The target is a DUF4303 domain-containing protein.

Target sequence: MQKAQASFDYIKLEAAIVLEMEQALQTYRAMYDDLYIVALDCSSDLWSIGLMANTKTYLAEQADKDAEDYWYYKYCEEEWCIFATFDKLSAEMHQYMKKLHDTTDDTEHFEQHRATIIATCKKALCQLIASPFYQAYTDILLTFNVREYLEQEERIAIFERLNGAVRAQEYAEHIEEFV

Starting minibinder sequence: MDDFEKYLMKKFLNQLGKQLKKLKNAIENKKSTGPKIRHDIKSILIFIYLFFNFFGNYLKAKQ

The predicted pose of the binder on its target:
């Protein structure tokens, strides 16, 4: 009873995430020249996949650089000013979830599928940062989160993988204050 | 509601319960910071918003 999981095209999803992120970076950089951070965001029950992002101007409106809660506003995606859903990808994800539910009622299959989705998202972001396209965007911090699912240590490891150890030091130092 | 809609609502309510318990624990913990409590509240609000945005779109596409 494994055919539902075997039929989802994770390779197609990986390519589609890269494309959506490229289009989003172009769009939001054109709208906001002070874009400093972008997160690929996925719900823990796989209802949505999309983007959260922030600008230096919006951050400055929320907190002065030496304010006690500056780092919360800088790194907590829930406080950022840009929320976008990748509606077509989200629709494909929950269409498969309905197929899986209709053919099996097995929590283990869902958890295996979620783990594969998370791995696919990470692969897509690693492909993105290695691409010639991304070389124009290396000034932007890139991250990935599955809200209320990924542990702090994993969020730090992902941030380091995508941005390098030097840029991850500030993130790791301050994320424990609010997560 | 059909079976899949019940499944979606059950998963939503289970996760909401976990997040509400997390918030309750944060409020009761004397070491909790203001940012920690704000984060837990905001996470719940965004979770609710994104679920109903998804669920509304799902119901429209089903027609």

Every structure and every change in binding described here comes from computation rather than measurement.

Mutant R38Y is annotated as strongly affinity-lowering in the prediction. In the starting design, which serves as the first template, Arg38 on the binder's second helix forms a salt bridge with target Asp69 and rests against target Tyr72. Tyrosine offers a ring but no positive charge, so loss of the ion pair is a plausible cause. The mutant cannot be placed reliably on the target, which leaves its own contacts unknown.

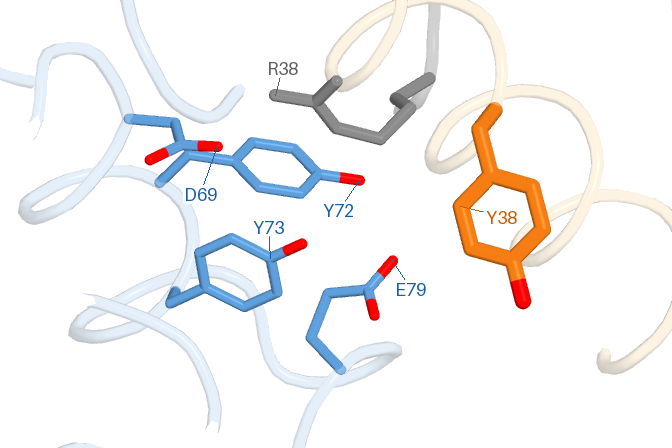
R38Y beside target Asp69, Tyr72, Tyr73 and Glu79, with the old side chain in gray, the new one in orange and target residues in blue. The close-ups each come from a single predicted structure, whose polar contacts are dashed; the text goes by what most predictions agree on, which may be fewer bonds.

The D3N/R38L mutant should, by prediction, bind far less tightly than the template. Asp3, on the binder's first helix, only grazes target His101, while leucine at position 38 again removes the charge that pairs with target Asp69. No dependable complex emerges. The two mutations cannot be separated here, but the result agrees with the idea that a hydrophobic side chain is no substitute for this arginine.

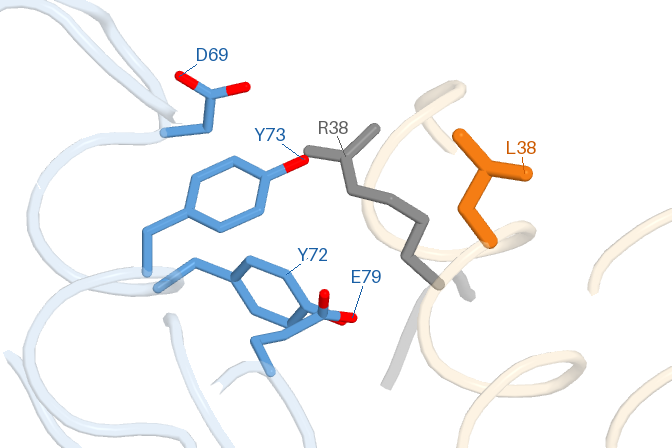
R38L with target Asp69, Tyr72, Tyr73 and Glu79.

The bottom line on F4P/F51W is much poorer predicted binding. In the template, Phe4 of the first helix lies against target Met97, Lys98 and His101, and Phe51 of the second meets target Trp47. Proline removes a broad aromatic face and may disturb the helix, while tryptophan may crowd its neighbours. Either could be responsible, and the mutant's binding mode is unresolved.

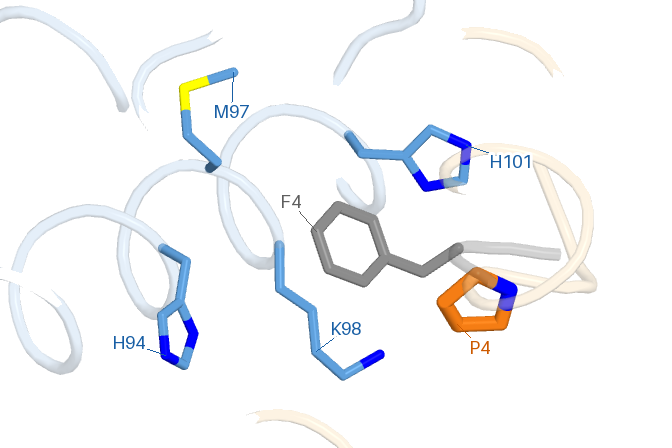
F4P, laid onto the template's pose, near target His94, Met97, Lys98 and His101.

Our model estimates that F54W diminishes binding. Phe54, on the binder's second helix, sits against target Trp47 and His94. Tryptophan keeps the aromatic character but needs more room, which suggests that the site tolerates little extra bulk. The mutant's placement is too uncertain to confirm any crowding.

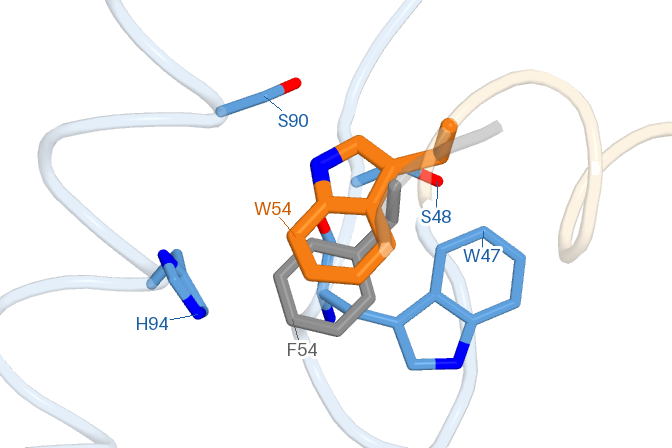
F54W among target Trp47, Ser48, Ser90 and His94.

Mutant I46Y is computed to be strongly affinity-lowering. Ile46 lies midway along the binder's second helix, nestled against target Phe83, Glu78 and Arg147. A compact aliphatic group suits an aromatic ring and the hydrocarbon stems of charged residues. The longer, rigid tyrosine probably does not fit the same space, although there is no trustworthy structure to show this.

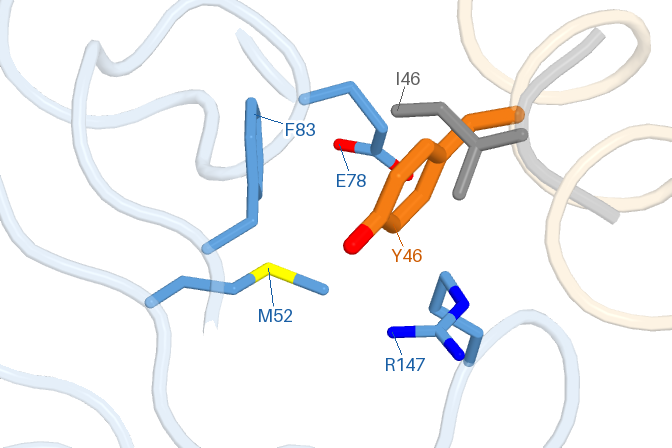
I46Y with target Met52, Glu78, Phe83 and Arg147.

The F47Q mutant is expected to bind about as well as the template. Phe47, on the binder's second helix, makes only glancing contact with target Arg147, whereas glutamine hydrogen-bonds to target Ser44 and leans on target Trp47. Elsewhere, binder Arg38 loses its salt bridge to target Asp69, and binder Ser43 its hydrogen bond to target Glu78. Gains and losses appear to cancel, and the mutation is not retained.

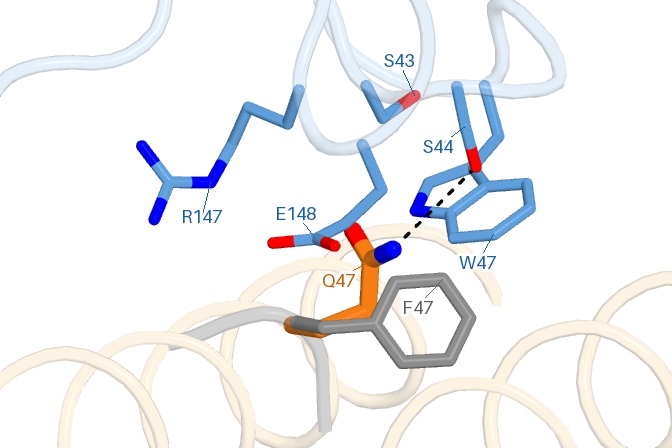
F47Q near target Ser44, Trp47, Arg147 and Glu148.

For Q15A/K42I, the bottom line is much poorer modelled binding. Gln15, on the binder's first helix, merely brushes target Ser44, Asp45 and Glu148. Lys42, on the second, runs alongside target Glu78 and Glu79 and forms a salt bridge with the latter. Isoleucine would put a nonpolar group beside these carboxylates, a likely penalty. However, the mutant has no well-defined placement, and a contribution from Q15A cannot be excluded.

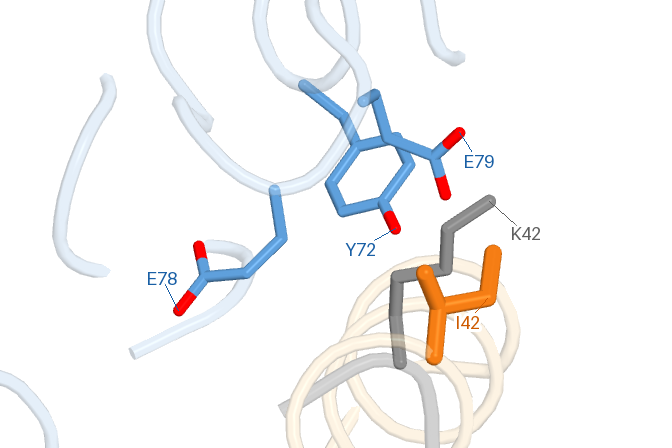
K42I, laid onto the template's pose, with target Tyr72, Glu78 and Glu79.

Our model estimates that H39F greatly diminishes binding. His39, on the binder's second helix, contacts target Cys76 and Val179. Those partners might seem to welcome phenylalanine, but acidic target residues also lie close by, and histidine is smaller and able to form hydrogen bonds. Size or polarity may therefore matter; without a credible mutant complex, the contacts do not settle the question.

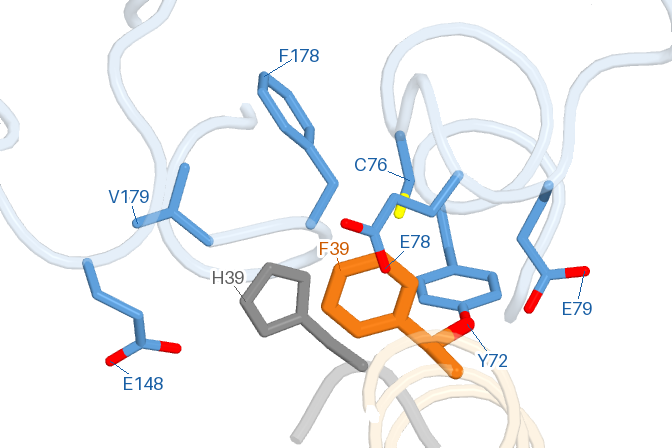
H39F amid target Tyr72, Cys76, Glu78, Phe178 and Val179.

Mutant N53Y is predicted to be strongly affinity-enhancing. Asn53, on the binder's second helix, scarcely reaches target Thr85. Tyrosine spans the gap, lying against target Thr85 and Asp87 and hydrogen-bonding to the aspartate. A ring tipped with a hydroxyl supplies both surface contact and a polar partner, which probably explains the gain.

The rest of the interface adjusts. Binder Lys36 picks up target Val179, binder Tyr49 meets target Phe83, and binder Ile46 trades target Phe83 and Arg147 for Met52. Binder Ser43 gives up its hydrogen bond to target Glu78. The N53Y mutant becomes the template.

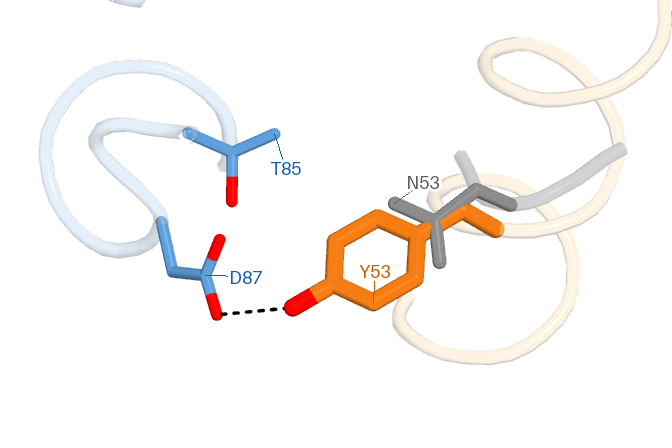
N53Y beside target Thr85 and Asp87.

The S43H mutant should, according to the model, bind far less tightly than this template. Ser43, on the binder's second helix, hydrogen-bonds to target Glu148. Histidine keeps that partner, adds a hydrogen bond to target Glu78, and presses against both glutamates and target Arg147. Binder His39 also gains contacts with target Tyr72, Glu78 and Val179.

The cost appears around the start of the helix. Binder Thr33, in the preceding loop, loses its hydrogen bond to the backbone of target Glu177, while binder Pro35 and Lys36 part from target Tyr72 and Phe178, respectively. The larger side chain may lever this end of the binder out of position, so that richer local contacts come at the expense of the overall fit. Serine stays.

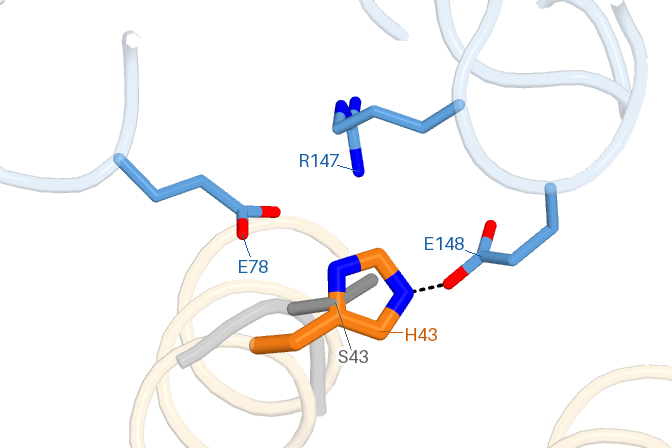
S43H with target Glu78, Arg147 and Glu148.

The bottom line on F54N is improved predicted binding. In the current template, binder Phe54 touches target Trp47, Ser48, Thr85, Asp87, Ser90 and His94, a largely polar set. Asparagine remains against Trp47 and His94 and adds a hydrogen bond to the histidine, while binder Ile46 shifts from target Met52 back to Phe83. Taken with F54W, this suggests that the site prefers a modestly sized polar group to a large ring. F54N joins N53Y in the template.

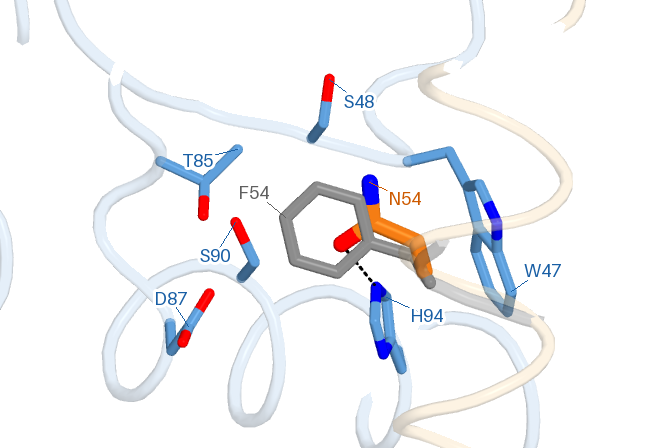
F54N among target Trp47, Ser48, Thr85, Asp87, Ser90 and His94.

Our model estimates that Q15Y sharply diminishes binding. Binder Gln15 only skims target Ser44 and Glu148, and tyrosine does no more than skim Glu148, so the local contacts explain little. Farther away, binder Arg38 and His39 gain contacts with target Tyr73 and Tyr72, respectively, but binder Gln19 leaves target Glu148. As in S43H, binder Thr33 and Lys36 release target Glu177 and Phe178. The added bulk may shift the binder as a whole, and the template is unchanged.

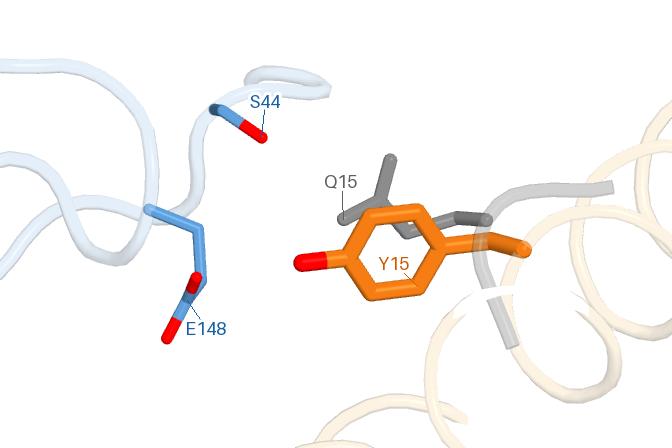
Q15Y near target Ser44 and Glu148.

Mutant L8M is annotated as roughly affinity-preserving in the prediction. Leu8, on the binder's first helix, rests on target Trp47, and methionine, similarly sized and nonpolar, does the same. Binder Phe55 settles more closely on that tryptophan, while binder Asn54 loses its hydrogen bond to target His94. The exchange seems even, and leucine is kept.

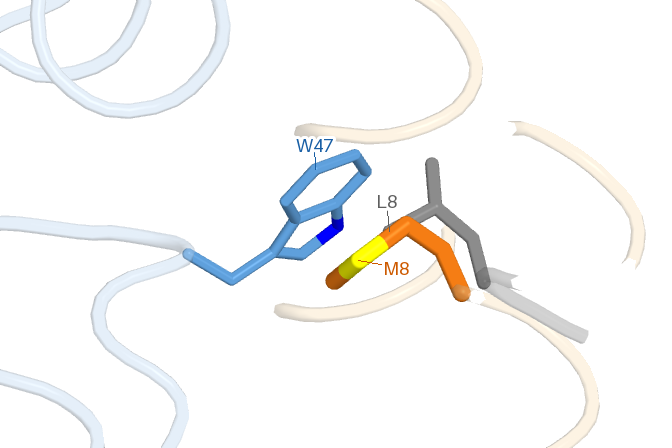
L8M against target Trp47.

The D3N/F47I mutant is expected to bind much less tightly than the template. Neither binder residue is closely engaged: Asp3 lies at the fringe of target His101, and Phe47 at the fringe of target Asp45 and Arg147. These contacts do not account for the loss, and the mutant yields no reliable complex. Glutamine is tolerated at position 47 in the starting design, so the branched shape of isoleucine may be at fault. D3N, however, is never tested alone and could also contribute.

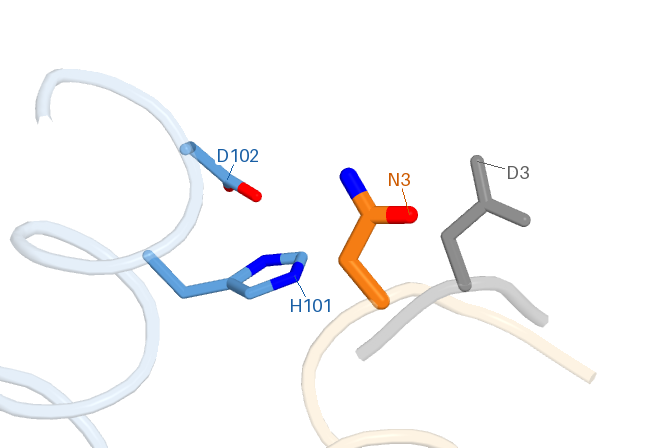
D3N, laid onto the template's pose, near target His101 and Asp102.

For Y53I/Y58F, the computed bottom line is far poorer binding. Both tyrosines belong to the binder's second helix. Tyr53 now lies against and hydrogen-bonds to target Thr85 and Asp87, and Tyr58 rests on target Trp47 and Lys98. Isoleucine lacks both the reach and the hydroxyl of tyrosine, whereas phenylalanine lacks only the hydroxyl. The N53Y result makes position 53 a natural suspect, but neither mutation is isolated and the mutant's orientation on the target is uncertain.

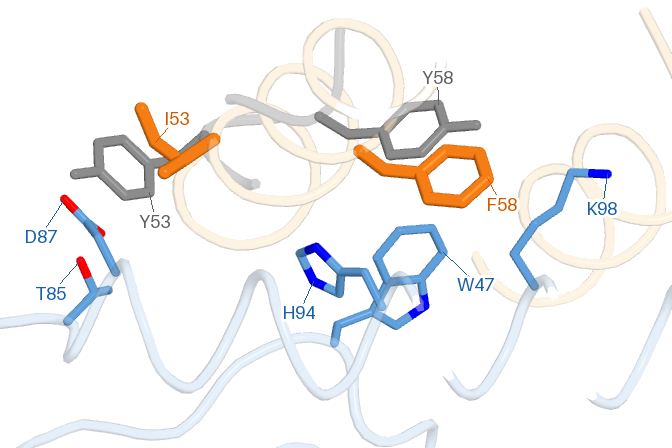
Y53I/Y58F with target Trp47, Thr85, Asp87, His94 and Lys98.

Our model estimates that N54E/F55L boosts binding. Like asparagine, glutamate at binder position 54 contacts target Trp47 and hydrogen-bonds to target His94, but its longer side chain also forms hydrogen bonds with target Ser48 and Ser90. Serine hydroxyls are good partners for a carboxylate, and they may offset repulsion from target Asp87 nearby. Binder Leu50 also comes to rest on target Ser48. At binder position 55, leucine and phenylalanine alike make only marginal contact with target Trp47. The new hydrogen bonds belong to Glu54, but the gain can be assigned only to the pair, and both mutations are carried forward.

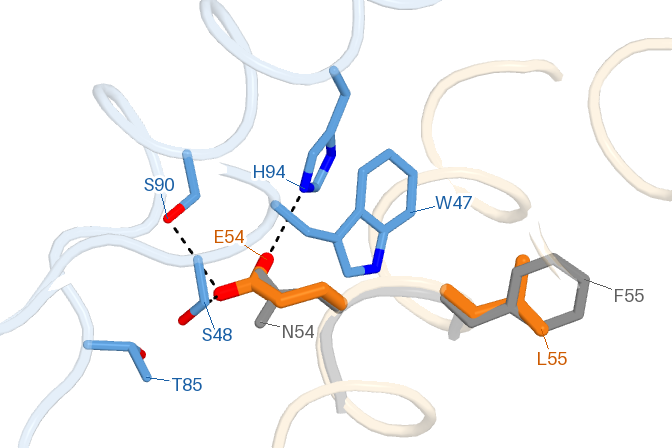
N54E/F55L among target Trp47, Ser48, Thr85, Ser90 and His94.

The best design of the series differs from the start by N53Y/F54E/F55L. It is predicted to bind far better than the starting design, and its interface is modelled with confidence.

Final sequence: MDDFEKYLMKKFLNQLGKQLKKLKNAIENKKSTGPKIRHDIKSILIFIYLFFYELGNYLKAKQ

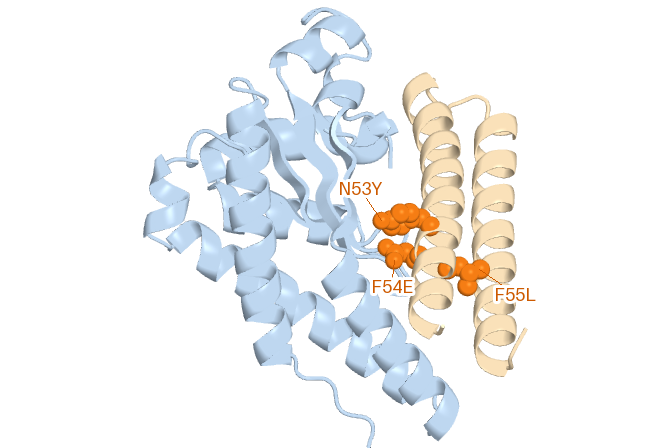
The whole final complex, with the target in pale blue, the binder in pale orange and the side chains of N53Y/F54E/F55L as orange spheres.

The predictions favor a binder whose second helix carries most of the interface. At the start of that helix, they favor positive side chains, Arg38 and Lys42, opposite target Asp69 and Glu79, although the lysine is tested only in a double mutant. They prefer histidine to phenylalanine at binder position 39, a small hydrogen-bonding residue at 43 facing target Glu148, and a compact hydrophobe at 46 against target Phe83. Farther along, they favor tyrosine at 53 to reach target Thr85 and Asp87, and a polar side chain at 54: asparagine for target His94 or, together with Leu55, glutamate to engage target Ser48 and Ser90 as well.

Nonpolar contacts complete the modelled interface, with binder Phe4, Leu8 and Tyr58 gathered around target Trp47; methionine serves about equally well at position 8. The predictions discourage removing the charge at binder position 38 and introducing bulky rings at 15, 43, 46 or 54. They also counsel caution over proline at 4, isoleucine at 47 and the mutations that accompany them. Added local contacts are unlikely to help if they loosen the binder's hold on target Glu177 and Phe178.